# Designing a minibinder against a Bacteroidota split barrel protein

The surface this binder covers combines several strands, the loops beside them and short helical stretches, and it carries aromatic, aliphatic and charged side chains. It belongs to a general stress protein FMN-binding split barrel domain-containing protein from Bacteroidota, and the sequence shown may be a single domain.

Target: MKLTNAAREIMSAAGTCALITLDEEGRPRVRAMDPFAPEGDFTVWFGTNSKSRKVNQIENDPRVTLYYLDGDASGYVMIHGTAQLINDPFEKEKRWKDAWEAFYKDKTEDYLLIKVSPIWMEVSSTSRGIYGDTITWQPPKVLFESVP

Starting binder, 75 residues: GNPGFDFDIDFDNLGELEKYLQEFSDPKYAQSFLAFLLSALKMAKVLGFKKAYEELKEFIKKFKKKNGINIKVNF

Co-folded model of the target and the binder:
Amino acid sequence: MKLTNAAREIMSAAGTCALITLDEEGRPRVRAMDPFAPEGDFTVWFGTNSKSRKVNQIENDPRVTLYYLDGDASGYVMIHGTAQLINDPFEKEKRWKDAWEAFYKDKTEDYLLIKVSPIWMEVSSTSRGIYGDTITWQPPKVLFESVP
Amino acid sequence: GNPGFDFDIDFDNLGELEKYLQEFSDPKYAQSFLAFLLSALKMAKVLGFKKAYEELKEFIKKFKKKNGINIKVNF
């Protein structure tokens, strides 16, 4: 199985994604997110509260990490990327889920999108036969764009 | 995927979960929110956030009781 096919399966089946941001002192902060399925180029979108700490952290430092646990705990997908905050009404309406009305009381003011553009990802899945290097244990890596 | 639930579960500070109990207890969405919480619980366990794991486990028990959800959960 190709690495990207395995990663897409893991990401699409996951109930949550850990989104890791950097606080003002450069320390990692982690929370559980409900992601959209990855796009063909592995762009990942989230809806979020525009006033949340994670939005403030992304404004200060857009470097983020995504982590998806394989459903049988046999592996994971880890994506390093950059986050953009998107307030465009067309993009927000396109991605709105009706269930979100319970959480975003003012859809215009309280609902914001996070768009994560991947730089590279690591894939591990023993159930799919995807193992790390036998010496370093480093999992296989997929590059999406030039690393700065 | 799951319905779009997004809230800030900081795995090293879960003290604010109780304020979300009322917001997420809408019967229309309670089962979907429970599914999200169970996924977050598994992630906290695997990533080694022991305090978050125990606090989420207790919150899930409270949430199930408040919403009349009697589903066996393997922790």

Every structure and binding outcome described here is computed, not measured. Each step alters the parent sequence, the best design so far, and is compared with it. Substitutions are always in the binder, and the residues they contact are the target's.

## The binder's loops and second helix

The first step is Q22P/A35S, in a loop and the second helix. The starting binder cannot be placed reliably, so neither old residue has assignable contacts. Incorporating Q22P/A35S is predicted to boost affinity, and both are kept. Pro22 rests against the target's Phe103, while Ser35 finds no consistent partner. Proline may stiffen the loop, but its effect is not isolated.

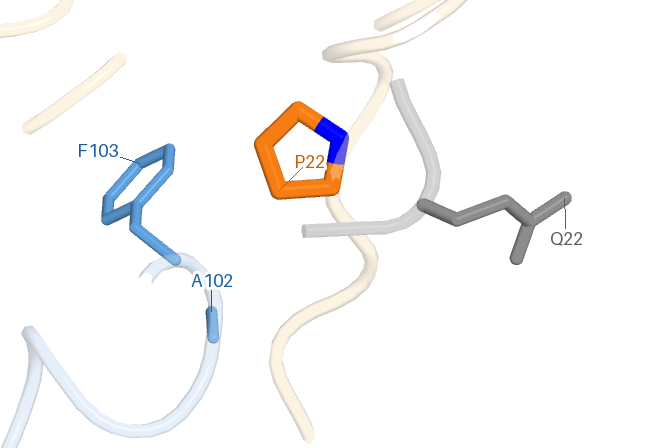
Q22P near the target's Ala102 and Phe103, with the old binder overlaid on the new pose, the old side chain gray, the new one orange and target residues blue. Dashes in these pictures mark polar contacts in a single prediction; the text counts only contacts that most of the models share.

N2G removes a side chain from Asn2, which lies against the target's Asp34 and hydrogen-bonds to it through the backbone. In this binder, N2G leaves predicted binding about the same, and the parent stands. Gly2 only grazes Asp34, and the binder's Asp10 loses its salt bridge to Arg29, apparently at little cost.

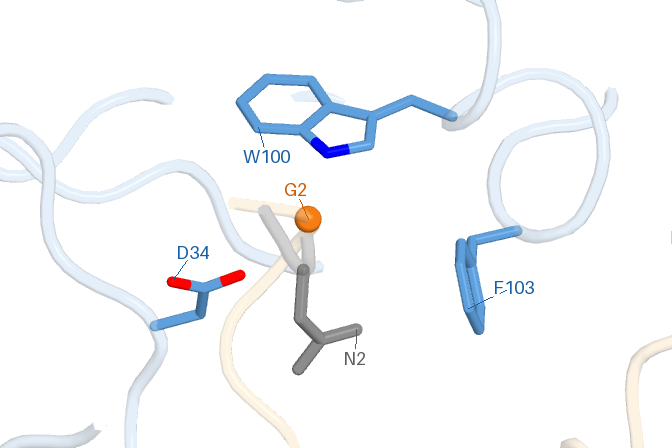
N2G with the target's Asp34, Trp100 and Phe103.

D6P replaces Asp6, which touches the target's Lys54 and forms a salt bridge with Arg31. As a result of D6P, predicted affinity is gained, giving a new parent. The pose shifts: Pro6 sits against Trp100, Phe103 and Tyr104, the binder's Phe11 reaches Ala32, and its Asp12 pairs with Arg29. Proline's nonpolar ring suits aromatic faces, which may outweigh the contacts given up.

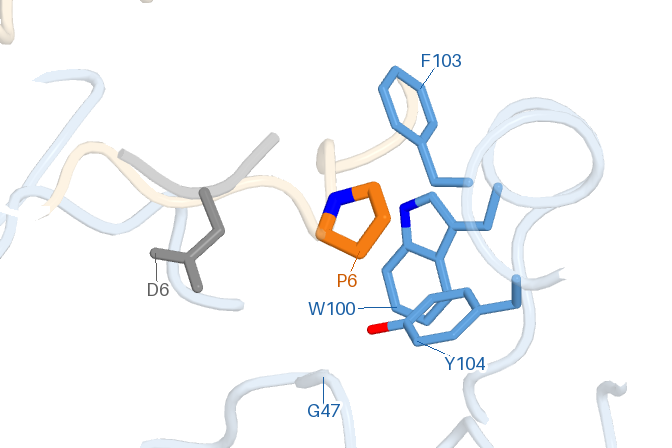
D6P near the target's Gly47, Trp100, Phe103 and Tyr104, with the old binder overlaid on the new pose.

F5I changes Phe5, whose backbone hydrogen-bonds to the target's Asp34. Incorporating F5I is not expected to alter affinity appreciably, so phenylalanine stays. Ile5 makes the same bond, suggesting that the main chain matters more here than the ring.

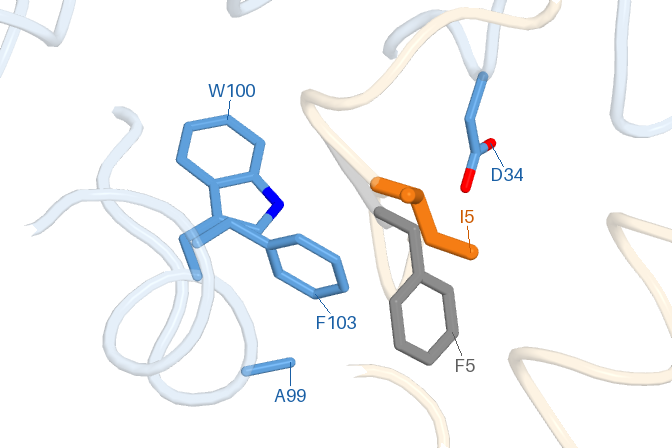
F5I with the target's Asp34, Ala99, Trp100 and Phe103.

F36D alters the binder's helical Phe36, which covers the target's Thr16, Ala32, Met33 and Asp34. In this binder, F36D reduces predicted binding and is dropped. Asp36 gives up that packing and brings a negative charge close to Asp34, so lost burial and repulsion probably both contribute.

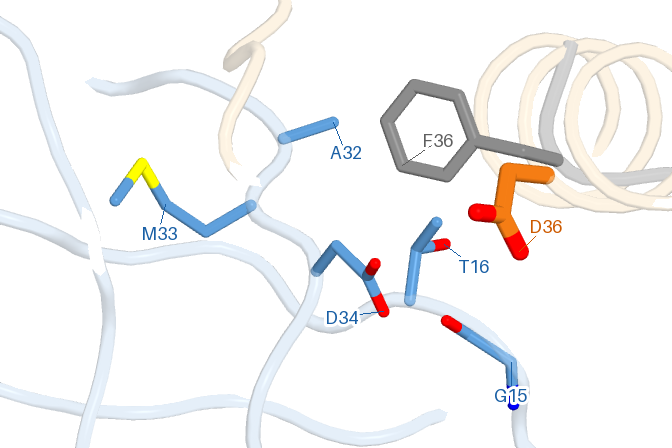
F36D with the target's Thr16, Ala32, Met33 and Asp34.

P6L/F49M changes Pro6, seated on the target's Trp100, Phe103 and Tyr104, and Phe49, which touches Val30. As a result of P6L/F49M, much predicted affinity is lost, and the pair is discarded. Leu6 misses Phe103, Met49 has no stable contact, and the binder's Gly4 loses its backbone bond to Trp100. Either flexible replacement could be responsible.

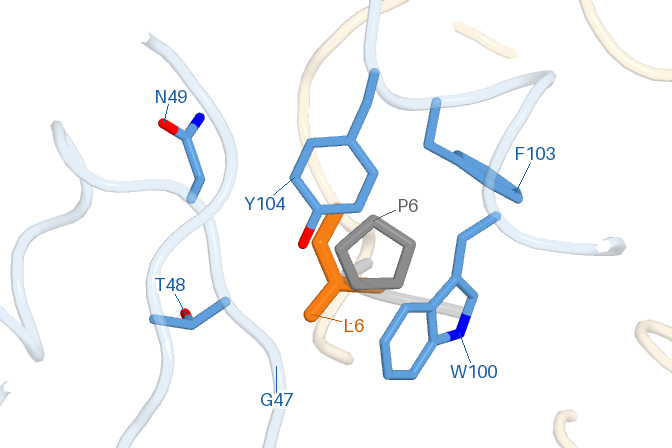
P6L near the target's Trp100, Phe103 and Tyr104, with the old binder overlaid on the new pose.

## Around the target's strands and aromatic patch

D8M/L47Y replaces Asp8, which touches the target's Arg31 and Met33 and pairs with Lys54, and Leu47, which meets Tyr67. Incorporating D8M/L47Y is predicted to reduce affinity sharply, and the parent is retained. The binder no longer settles into a reliable position. Removing a charge beside basic residues or crowding Tyr67 could each explain this.

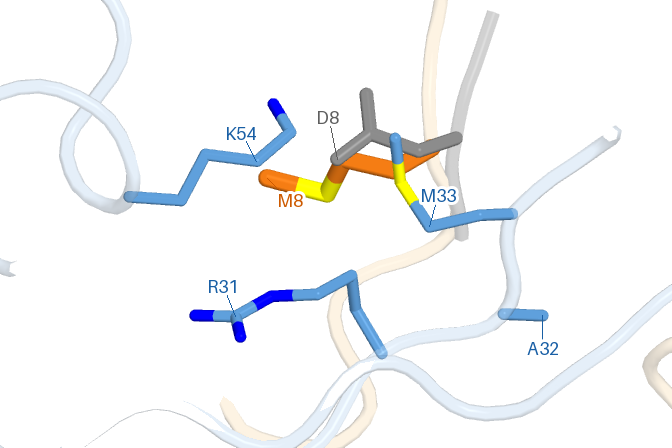
D8M with the target's Arg31, Ala32, Met33 and Lys54.

D12Q neutralizes Asp12, which forms salt bridges with the target's Arg29 and Arg53. In this binder, D12Q boosts predicted binding and is carried forward. Gln12 lies along Arg29 and hydrogen-bonds to the backbone of Val30, while the binder's Asp8 gains a salt bridge to Arg31. The longer amide can donate a hydrogen bond, which may be worth more than exposed ion pairs.

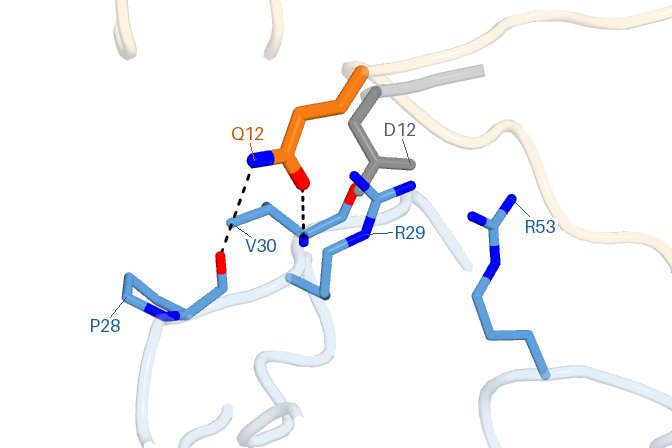
D12Q with the target's Pro28, Arg29, Val30 and Arg53.

F7M changes Phe7, a neighbor of the target's Phe103. With F7M, predicted affinity is neither gained nor lost to any clear degree, and the parent stands. Met7 still touches Phe103, so a nonaromatic hydrophobic side chain seems sufficient.

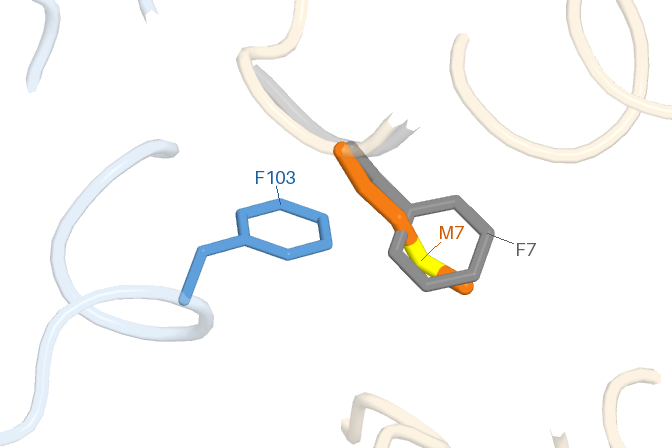
F7M with the target's Phe103.

F5W/F49M involves Phe5, now against the target's Asp34 and Phe103, and Phe49, on Val30. Incorporating F5W/F49M is expected to reduce affinity, so neither is kept. Trp5 retains its contacts and adds Ala99, but the binder's Pro6 loses Phe103 and Met49 again lacks a steady partner. F49M is shared by two unfavorable pairs, which casts suspicion on it without isolating it.

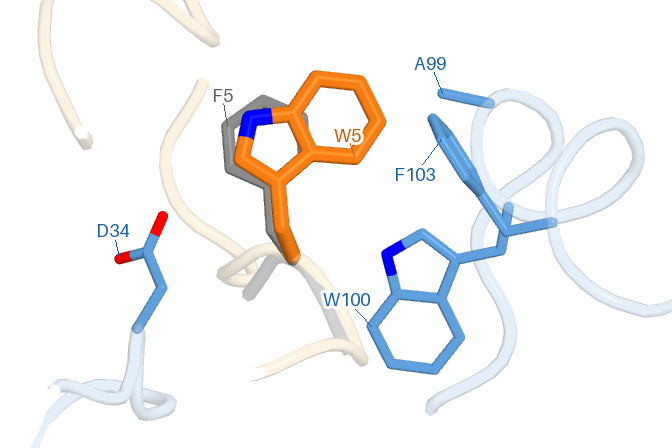
F5W with the target's Asp34, Ala99, Trp100 and Phe103.

## The binder's N-terminus and the helix face

N2G returns on the current parent, where Asn2 only brushes the target's Gly15, Asp34, Pro35 and Lys97. In this binder, N2G boosts predicted binding and is adopted. Gly2 bonds to Asp34 through its backbone, and the binder's Gly1 forms a main-chain bond with Ala14. Glycine's flexibility may help in the shifted pose, though it brought no benefit earlier.

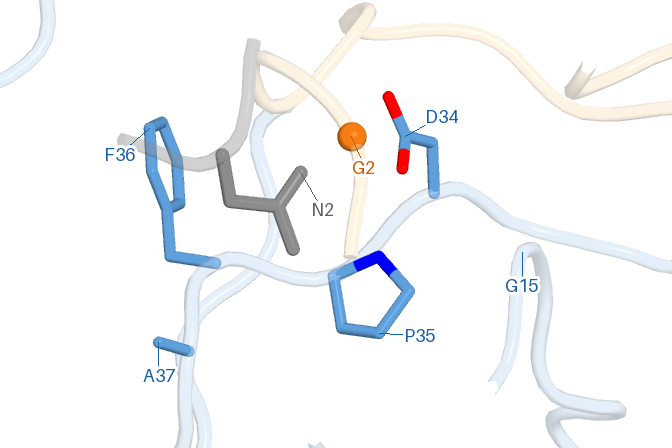
N2G with the target's Gly15, Asp34, Pro35 and Phe36.

F5Y/K42Y changes Phe5, touching the target's Asp34, Trp100 and Phe103, and Lys42, which lies on Leu69 and pairs with Asp72. After F5Y/K42Y, predicted affinity is essentially unchanged, and the parent remains. Tyr5 reproduces the old contacts, and Tyr42 keeps Leu69 without the salt bridge, which may therefore be dispensable.

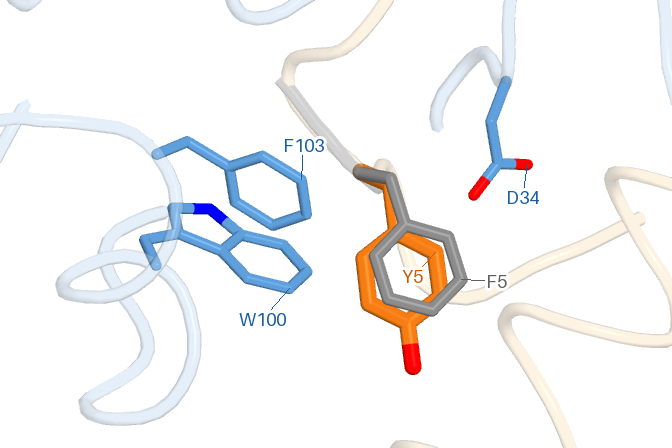
F5Y with the target's Asp34, Trp100 and Phe103.

P3L/M43L/V46E replaces three residues. Pro3 touches the target's Trp100 and Lys97, bonding to the latter through its backbone; Met43 spans Thr16, Cys17, Ala18, Tyr67 and Leu69; and Val46 meets Leu69. Incorporating all three is predicted to boost affinity, and they enter the parent. Leu3 keeps the Lys97 bond, Leu43 covers Cys17, Ala18 and Tyr67, and Glu46 still reaches Leu69. The sparser contacts do not explain the gain, and no single substitution can be credited.

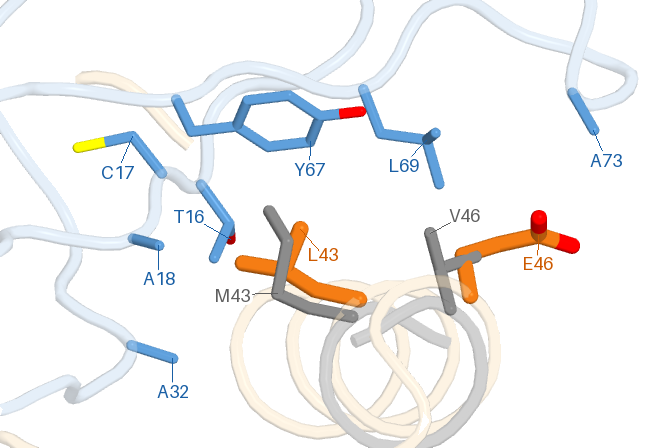
M43L and V46E with the target's Cys17, Ala18, Tyr67 and Leu69.

## Around the target's Asp34

F36Q revisits the binder's Phe36, lying over the target's Thr16, Met33 and Asp34. In this binder, F36Q greatly reduces predicted binding and is set aside. Gln36 hydrogen-bonds to Asp34 and still touches Thr16, but loses Met33. Since neutral and acidic replacements both fare worse, the large hydrophobic ring is probably what matters.

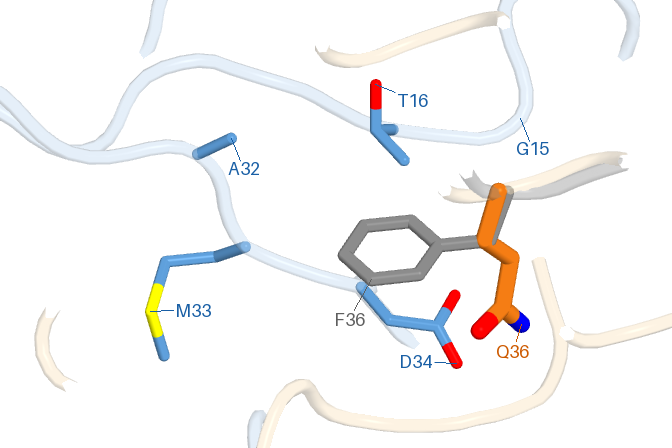
F36Q with the target's Thr16, Ala32, Met33 and Asp34.

G1S/D8E changes Gly1, in faint contact with the target's Gly15 and Asp34, and Asp8, which touches Arg31 and Met33 and pairs with Lys54. As a result of G1S/D8E, predicted affinity is gained, and both are kept. Ser1 hydrogen-bonds to Asp34, Glu8 preserves the Lys54 salt bridge, and the backbones of the binder's Leu3 and Gly4 bond to Trp100. A better anchored terminus or a longer acidic side chain could account for the gain.

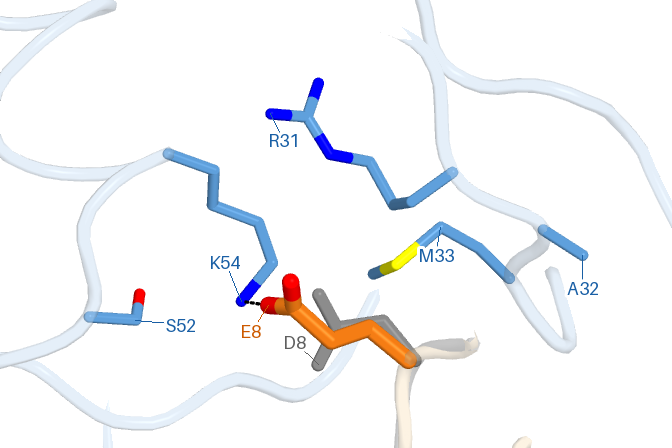
D8E with the target's Arg31, Met33, Ser52 and Lys54.

G4K adds a side chain at Gly4, whose backbone bonds to the target's Trp100. Incorporating G4K is expected to reduce affinity, so glycine stays. Lys4 keeps that bond, pairs with Asp34 and reaches the target's Pro35 and Phe36. However, the binder's Ser1 and Phe5 lose contacts with Asp34, suggesting that lysine displaces existing partners.

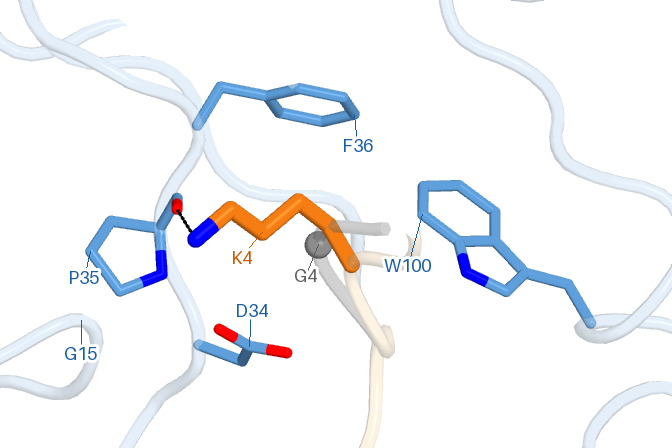
G4K with the target's Asp34, Pro35, Phe36 and Trp100.

## What the target favors

The best design is the parent sequence produced by G1S/D8E. It has a confidently modelled interface and far better predicted binding than the start.

Final binder: SGLGFPFEIDFQNLGELEKYLPEFSDPKYAQSFLSFLLSALKLAKELGFKKAYEELKEFIKKFKKKNGINIKVNF

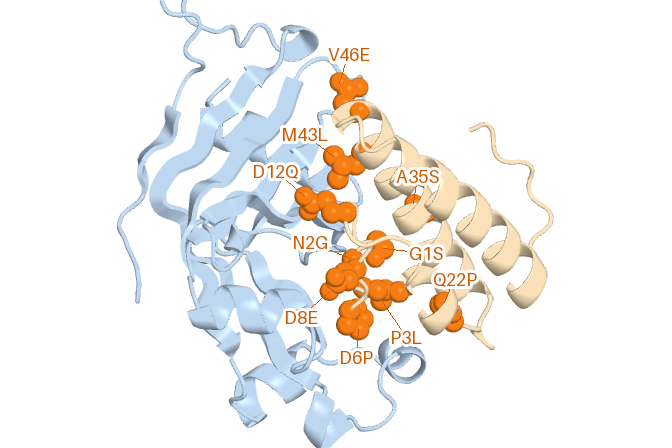
The final complex, with the target pale blue, the binder pale orange and side chains that differ from the start as orange spheres.

The predictions favor an N-terminal segment that hydrogen-bonds through its backbone to the target's Val30, Ala32, Asp34 and Trp100. Along it, they favor glycine at binder positions 2 and 4, proline at 6 against the target's Trp100, Phe103 and Tyr104, and glutamine at 12 beside Arg29 and Val30. Positions 5 and 7 tolerate some hydrophobic alternatives. An acid at 8 facing Lys54 is consistent with the results, though never tested alone.

On the second helix, the predictions favor phenylalanine at binder position 36, over the target's Thr16 and Met33. Leucines at 43 and 47 meet Tyr67, and the binder's Phe49 covers Val30, although their individual contributions are unresolved. The models argue against polar residues at 36, lysine at 4 and, less certainly, methionine at 49. They also discourage adding a salt bridge or hydrogen bond at the expense of existing packing.